Nanobody substitutions against a bacterial DUF1036 domain-containing protein

Target, a DUF1036 domain-containing protein: MSLRFKNGYPSTIWTMIEWYHPGCPDGGDWEKAGWWKIDPGGSAIVYGDDLEDVNRYWYFYAQAADGAYWAGPYDEIVPYIAFDWCSNTANSNSFEIGMRELDINDNDDYTLTFVP

Starting nanobody (numbered sequentially along the chain, not by an antibody scheme): DVQLVESGGGVVQPGGSLRLSCVASGYTFGIANMGWYRQAPGKEREKVAHIYGGGRTNYADSAKGRFTISRDESKNTVYLQMNSLRPEDTAAYYCRARVLLSDDDYWGQGTLVTVSS

A model of the two together, with the target as the first chain:
């Protein structure tokens, strides 16, 4: 059971996710992780367990090498480096993004394909 | 890796306008943001404006309402439109880029802006 991000866009993408993790040890009730670098036609498993055991709603952000982006209104602070952090975690080398909501409904397995 | 080339600097009278350009080139990087910094003689380099991959912008207080950062449709060129210029805007202006999965800053060589009567 997994959440998979697939790159159906003709440029390389970098993506992150955030998911519900109540009582995350370092602060907050959500966990955020990134960056997966995915070349065109490629994919990555960004979460490796049953999805509905976590939450129906997941949050993501992606940007492409050509400047395209998949963003939304859910504010978050992320580092430039690879990370796996509780939601209230940040450092001085971080920046703001807007995440998009992903509704997996009642699925335990889901693939999100990034397209033009 | 990422190479940044600025242009558009020059000498202008107070109240005038200039548009700076920064062209990014290099291999496939996940540019997280690009921005402009400036350094006046005897002062520390300071942020002027940033534009992020998601289209969000951020300005220093000194730039708000007068300067506008924007990106070309090709997304490899960033502009700084500077209006209502003042003598205290005189500085070397530097383009900066940050990329995902890197701790490195990438800087251009700078372009000089002089505001004097």
């Amino acid at each position: 059971m997994s959440l998979r991000f697939k790159n159906g866009y003709p440029s390389t993408i970098w993506t992150m996710i955030e998911w519900y993790h109540p009582g995350c040890p370092d602060g907050g009730d959500w966990e955020k992780a990134g960056w997966w670098k995915i070349d065109p036609g490629g994919s990555a498993i960004v979460y490796g367990d049953d999805l509905e055991d976590v939450n129906r709603y997941w949050y993501f952000y992606a940007q492409a090498a050509d400047g395209a982006y998949w963003a939304g209104p859910y504010d978050e602070i992320v580092p430039y480096i690879a990370f796996d952090w509780c939601s209230n975690t940040a450092n001085s080398n971080s920046f703001e993004i807007g995440m998009r909501e992903l509704d997996i409904n009642d699925n335990d397995d889901y693939t999100l394909t990034f397209v033009p | 890796d990422v190479q940044l080339v600025e242009s558009g600097g020059g000498v202008v009278q107070p109240g005038g306008s200039l548009r700076l350009s920064c062209v990014a080139s290099g291999y496939t990087f996940g540019i997280a943001n690009m921005g402009w910094y400036r350094q006046a003689p005897g002062k520390e380099r300071e942020k002027v404006a940033h534009i992020y991959g998601g289209g969000r912008t951020n300005y220093a207080d000194s730039a708000k309402g007068r300067f506008t950062i924007s990106r070309d449709e090709s997304k490899n060129t960033v502009y700084l439109q500077m209006n209502s210029l003042r003598p205290e805007d005189t500085a070397a202006y530097y383009c900066r880029a940050r990329v995902l999965l890197s701790d490195d800053d990438y800087w251009g060589q700078g372009t000089l802006v002089t505001v004097s009567s």

All structures and binding effects here are computed, and however plausible they look, none has been measured.

Mutant 1. The model says Y52V, in CDR2, strengthens the interface with the target. Valine packs against target F95 as the tyrosine did, so a small hydrophobic side chain seems sufficient here. Binder N33 gains packing against target Y80, and binder R56 gains a hydrogen bond to the backbone of target G72. Removing the bulky ring may let these neighbours settle closer. Y52V is carried forward as the running best.

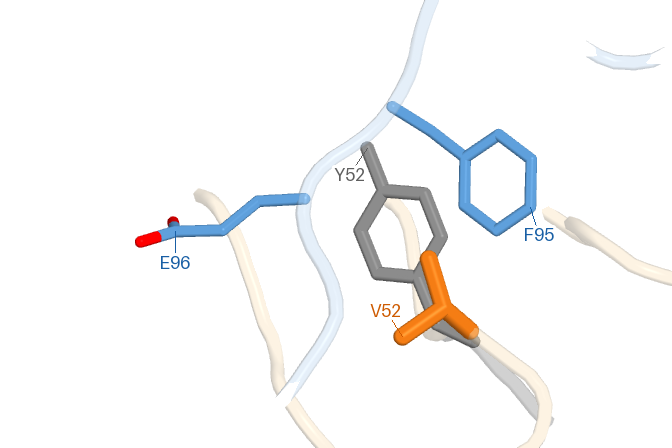
Y52V beside target F95 and E96, with the old side chain in gray, the new one in orange and target residues in blue, as in every close-up. These views use one predicted model apiece and draw its polar contacts as dashes; the description keeps to bonds found in a majority of the models.

Mutant 2. With F29G in CDR1 and G54E in CDR2, predicted recognition of the target is about the same. F29 only grazes target W14, and glycine is similarly peripheral, near target W14, A64 and A65. Glutamate at 54 gives up the glycine's backbone hydrogen bond to target Y61, but packs against target Y61, Y69 and A71 and hydrogen-bonds to the backbone of target G98. Binder R56 loses its bond to target G72. Gains and losses may cancel, and the running best is unchanged.

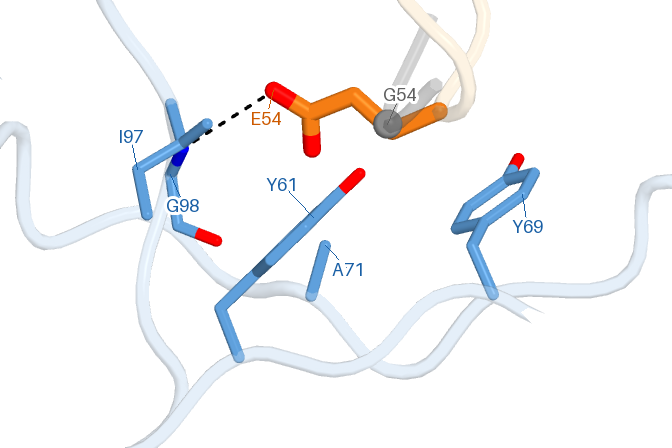
G54E with target Y61, Y69, A71, I97 and G98.

Mutant 3. Checked in silico, G30P in CDR1 with D103G in CDR3 looks like a large downgrade. No reliable binding pose emerges. Both original residues are marginal, G30 near target W14 and Q63 and D103 near target I81, so lost contacts explain little. Proline restricts a backbone and glycine loosens one, and either could disturb a binding loop. Neither is kept.

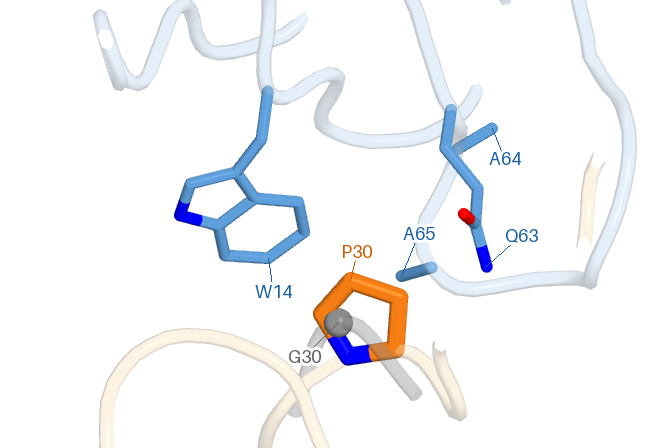
G30P with target W14, Q63, A64 and A65.

Mutant 4. The model says G54E on its own greatly weakens the interface. The running best has a backbone hydrogen bond from G54 to target Y61, whereas this mutant cannot be placed on the target with confidence. It differs from mutant 2 only in retaining F29, which suggests that tolerance of glutamate at 54 depends on position 29. The contacts do not show why. The running best stands.

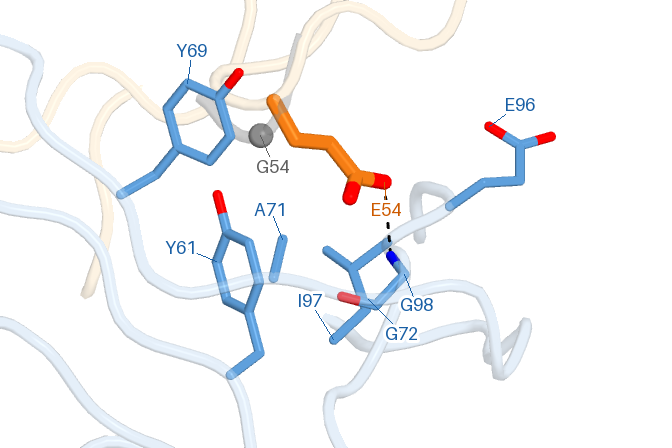
G54E among target Y61, Y69, A71, G72, E96, I97 and G98.

Mutant 5. In the variant with A32G in CDR1 and R56L in CDR2, computed recognition is far poorer, with no dependable pose. A32 packs against target Y80 and F95, using a methyl group that glycine lacks. R56 forms a salt bridge with target D75, hydrogen-bonds to the backbone of target G72 and packs on target I97. Leucine could supply packing, but no charge or side-chain hydrogen bond. Either loss could be responsible, and the pair is dropped.

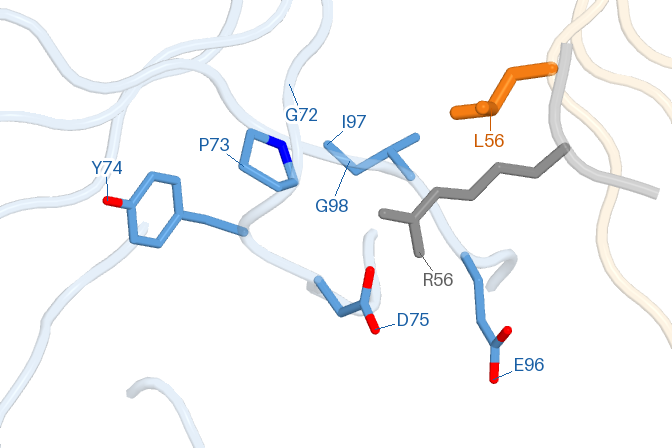
R56L with target G72, P73, D75, E96 and I97.

Mutant 6. Tested in silico, the CDR3 pair R98A and L101G looks like a severe step down, and the complex is no longer confidently modelled. R98 lies against target Y80 and hydrogen-bonds to target N93. L101 packs on target W14, W35 and A82, while its backbone bonds to the backbone of target Y80. Truncating both side chains probably strips away much of this loop's grip, though their shares cannot be separated. The running best stays.

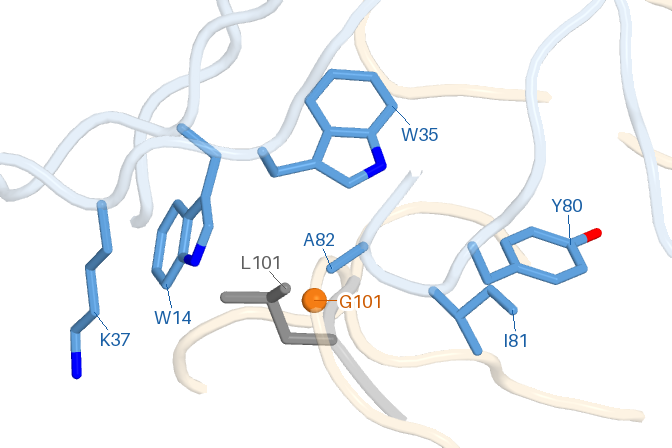
L101G with target W14, W35, K37, Y80, I81 and A82.

Mutant 7. The model says G30W with R98K weakens the interface sharply, leaving no trustworthy pose. Tryptophan adds a large ring where glycine just brushes target W14 and Q63. Lysine keeps the charge at 98 but lacks arginine's flat guanidinium group, which may suit the packing on target Y80 and the hydrogen bond to target N93. Crowding at 30 and a poorer fit at 98 are both possible. Neither substitution is retained.

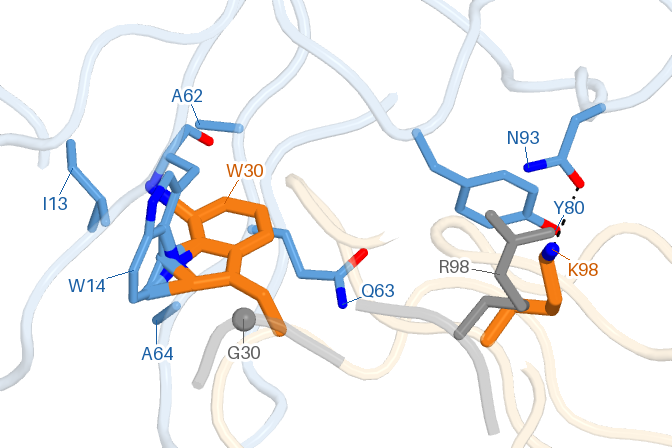
G30W and R98K with target W14, Q63, A64, Y80 and N93.

Mutant 8. With G53S in CDR2 and V99P in CDR3, predicted recognition is much poorer, and no convincing pose is found. G53 sits loosely by target Y61, Q63, G67 and Y69, and V99 makes only glancing contact with target Y80, so the contacts do not account for the drop. Proline might distort the backbone between binder R98 and L100, both of which engage the target, but serine cannot be excluded as the cause. The pair is discarded.

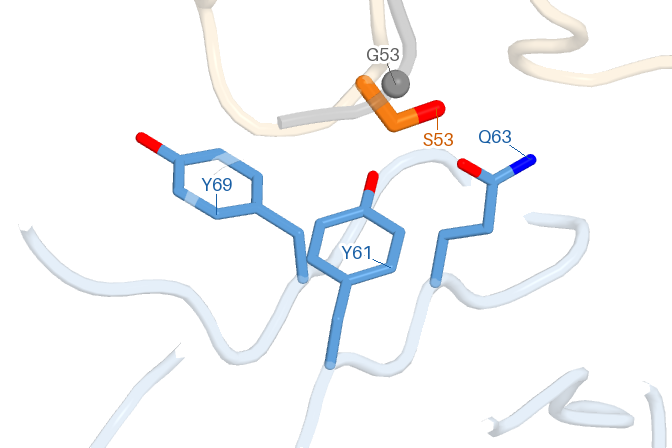
G53S with target Y61, Q63 and Y69.

Mutant 9. Checked computationally, A32V with L101F looks like a major downgrade, with the binder's placement unresolved. Both substitutions stay hydrophobic but add bulk: A32 already rests against target Y80 and F95, and L101 against target W14, W35 and A82. One or both sites may be too snug for a larger or differently shaped side chain. The running best is unchanged.

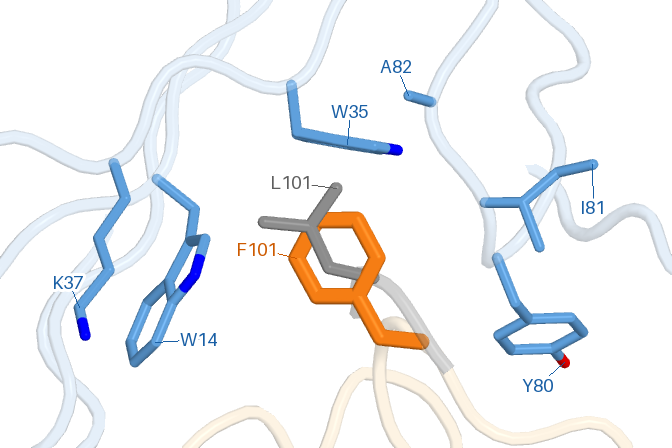
L101F with target W14, W35, K37, Y80, I81 and A82.

Mutant 10. The model says G30R with I31T, both in CDR1, greatly weakens the interface, and it offers no reliable pose. G30 is only lightly in touch with target W14 and Q63. I31 hydrogen-bonds to target Q63 through its backbone, which threonine could in principle also do. A long charged side chain at 30 or a more polar one at 31 may therefore act through loop shape. Neither is carried forward.

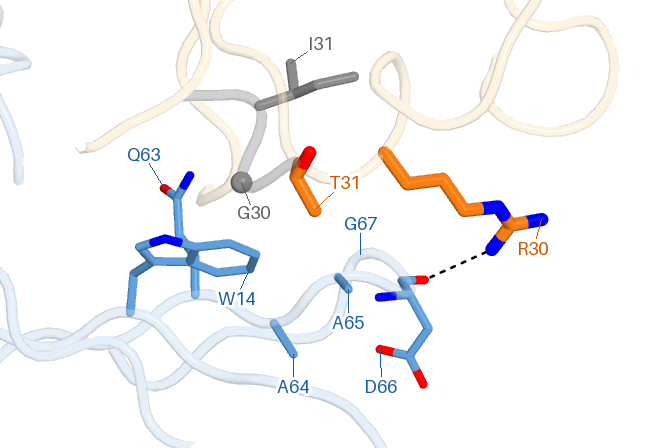
I31T and G30R with target W14, Q63, A64, A65, D66 and G67.

Mutant 11. In the G30Y and I31V variant, modelled recognition is poorer, although a pose survives. V31 keeps the backbone hydrogen bond to target Q63. Y30 only skims target Q63, A64 and A65, gaining little over glycine for its size. Binder L100 picks up packing on target Y80, but binder A32 loses target F95 and binder R56 loses its bond to target G72, suggesting a less favourable seating. Every mutant replacing G30 fares worse, though each also carries another substitution. The running best stands.

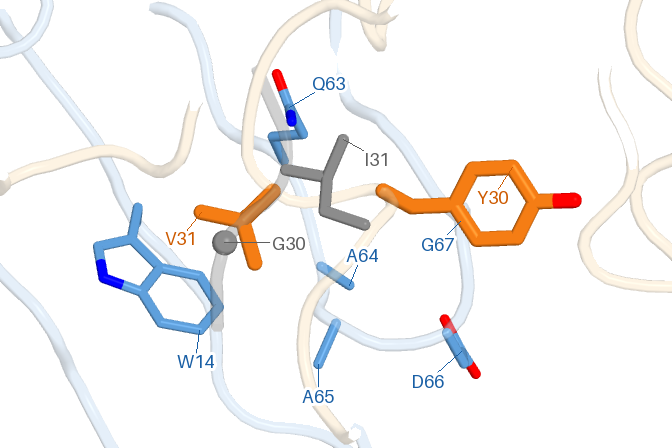
I31V and G30Y with target W14, Q63, A64, A65, D66 and G67.

Mutant 12. Evaluated in silico, R98L with S102G looks like a steep downgrade, without a credible pose. Leucine cannot reproduce the hydrogen bond from R98 to target N93, even if it could pack on target Y80. S102 is at the fringe of target Y80 and I81, and glycine there may loosen CDR3. Alanine, lysine and leucine at 98 all accompany large predicted losses, which hints at a need for arginine without isolating it. The pair is dropped.

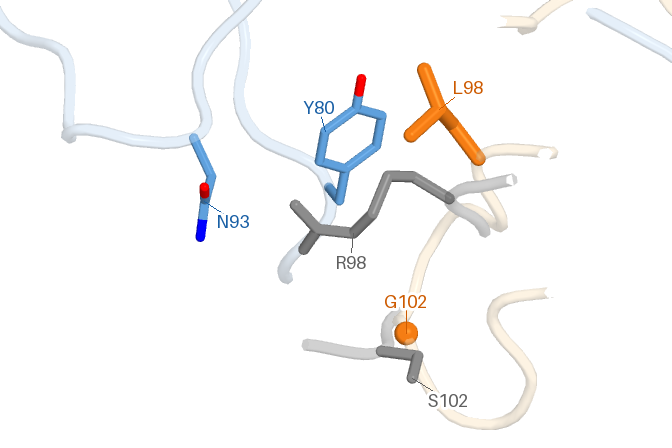
R98L and S102G with target Y80 and N93.

Mutant 13. The model says S102T alone weakens the interface greatly, with no confident placement of the binder. Serine makes only faint contact with target Y80 and I81, and threonine adds just a methyl group, so the contacts do not explain this. Serine may support a CDR3 conformation that neither threonine nor glycine favours. This also means that R98L need not be the cause in mutant 12. S102 stays.

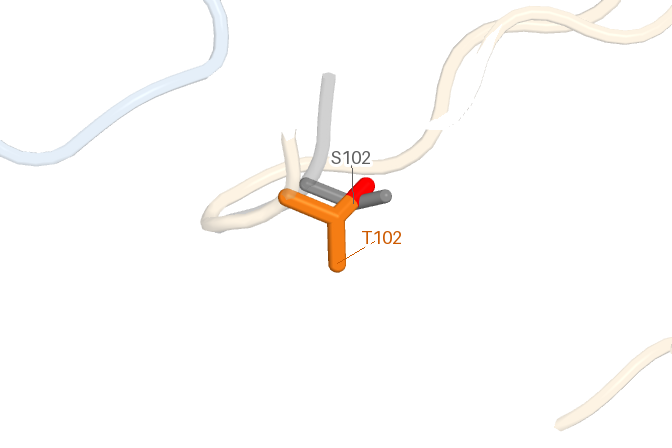
S102T, with no target residue close enough to be drawn.

Mutant 14. With F29G and G53Y, predicted recognition of the target is better. G29 lies lightly against target W14, A64 and A65, where phenylalanine only grazed W14. Y53 is loosely beside target Y61, Q63 and Y69, much as the glycine was. No firm new contact explains the gain, which could reflect a change in how CDR1 and CDR2 sit. Both substitutions enter the running best.

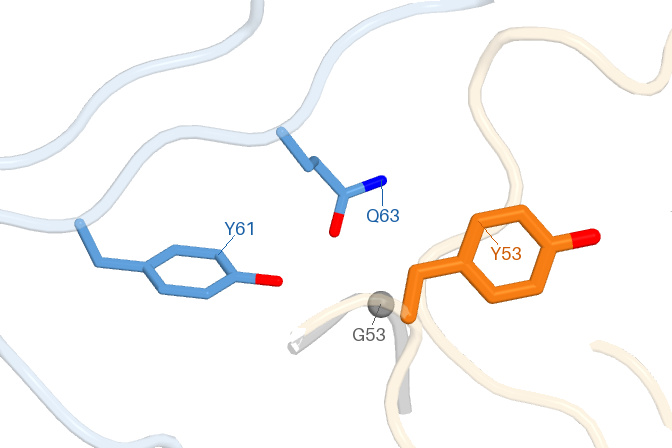
G53Y with target Y61 and Q63.

Mutant 15. Checked in silico, N33V in CDR1 with G54E looks like an upgrade. Valine trades the asparagine's hydrogen bond to target Y80 for packing on target Y80 and F95, a natural match for these aromatic rings. E54 again replaces the backbone bond to target Y61 with packing on target Y61, Y69 and A71 and a hydrogen bond to the backbone of target G98. Binder Y53 now packs on target Q63 and bonds to the backbones of target A64 and G67, while binder R56 loses packing on target G98. As in mutant 2, E54 is tolerated alongside G29. Both substitutions are kept, and the credit cannot be divided.

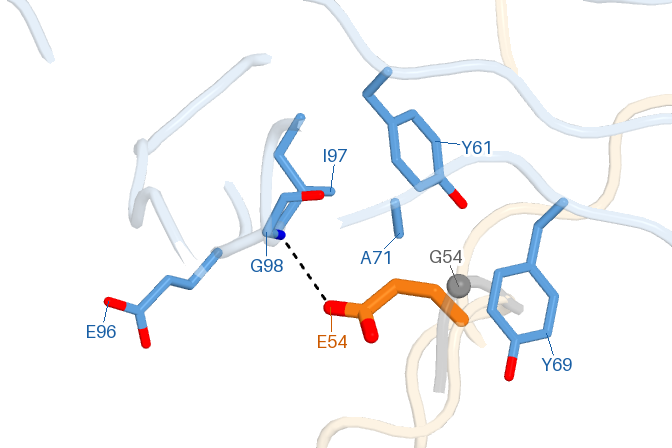
G54E with target Y61, Y69, A71, E96, I97 and G98.

Mutant 16. The model says Y53R with L100Y, in CDR2 and CDR3 respectively, severely weakens the interface, and no dependable pose remains. Y53 packs on target Q63 and G67 and bonds to the backbones of target A64 and G67, and arginine puts a flexible, charged side chain in its place. L100 nestles among target W14, W35, Q63 and F95, where a tyrosine ring may not fit. Either could be the cause, and the running best is unchanged.

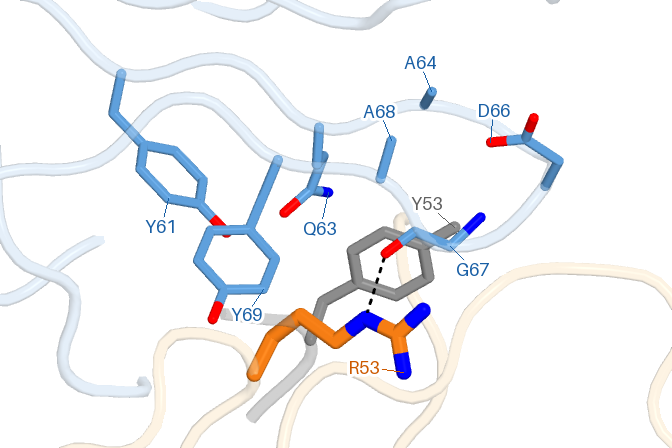
Y53R with target Y61, Q63, A64, D66, G67, A68 and Y69.

Mutant 17. In the variant with Y27D in CDR1 and Y53L, computed recognition is better. Y27 just reaches target K37, and aspartate makes no persistent contact, so there is no evidence of a new salt bridge. L53 retains packing on target Q63 and G67 without the tyrosine's hydrogen bonds, which appear dispensable. Binder L101 gains packing on target W14, while binder framework residue K75 loses a bond to the backbone of target G67 and packing on target Y69. The contacts only partly explain the gain. Both substitutions join the running best.

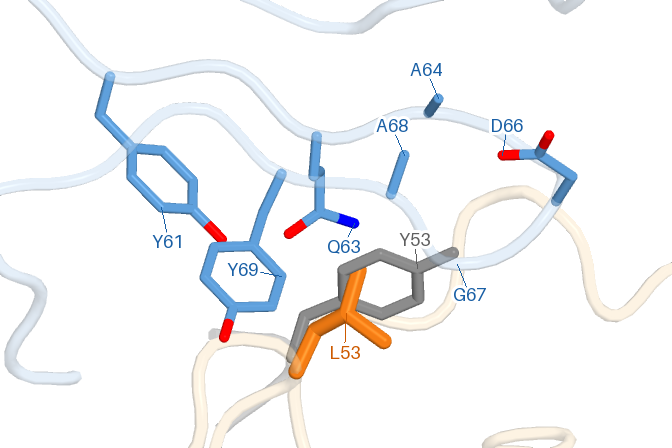
Y53L with target Y61, Q63, A64, D66, G67, A68 and Y69.

Mutant 18. Tested in silico, L100T looks like a large downgrade. Threonine still packs on target W14 and W35, but it loses target F95 and swaps packing on target Q63 for a hydrogen bond. Binder H50 gains a hydrogen bond to target E96, while binder I31 loses its backbone bond to target Q63 and binder R56 its salt bridge to target E96. The shorter, polar side chain probably underfills this aromatic site, and the new bonds do not compensate. L100 stays.

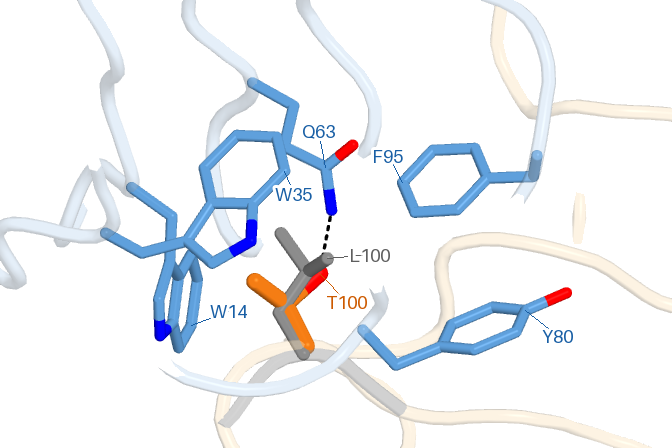
L100T with target W14, W35, Q63, Y80 and F95.

The overall best is mutant 17, which differs from the start by Y27D, F29G, N33V, Y52V, G53L and G54E. It is predicted to bind far better than the starting nanobody, with a confidently modelled interface.

Final nanobody: DVQLVESGGGVVQPGGSLRLSCVASGDTGGIAVMGWYRQAPGKEREKVAHIVLEGRTNYADSAKGRFTISRDESKNTVYLQMNSLRPEDTAAYYCRARVLLSDDDYWGQGTLVTVSS

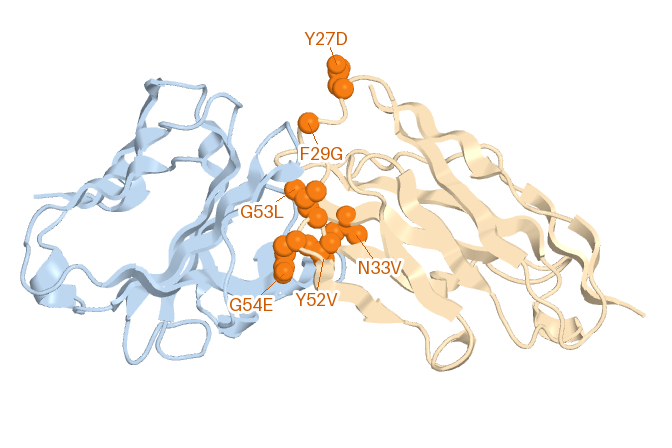
The whole final complex, with the target in pale blue, the binder in pale orange and side chains that differ from the start as orange spheres.

The predictions favour a binder that covers the target's aromatic residues with compact aliphatic side chains. Leucines at binder positions 100 and 101 meet the strand residues W14 and W35 of the target, with L100 also reaching target Q63 and F95. Binder A32 and V33 cover target Y80 and F95, V52 adds to the packing on target F95, and L53 lies against target Q63 and G67.

Around this core, the favoured design has arginine at 56 for the target's acidic D75 and E96, and arginine at 98 for the target's loop residues Y80 and N93. The backbones of binder I31 and L101 hydrogen-bond to target Q63 and Y80, respectively. Glutamate at 54 fits by target Y61, Y69, A71 and G98, but is tolerated only in mutants that also carry G29.

The clearest things to avoid, by these predictions, are threonine at binder position 100 or 102, and E54 while F29 remains. Paired substitutions give weaker evidence against replacing G30, R56 or R98, resizing A32 or L101, putting tyrosine at 100, or introducing proline at 30 or 99. Even a residue that hardly contacts the target, such as binder S102, can matter greatly to predicted binding.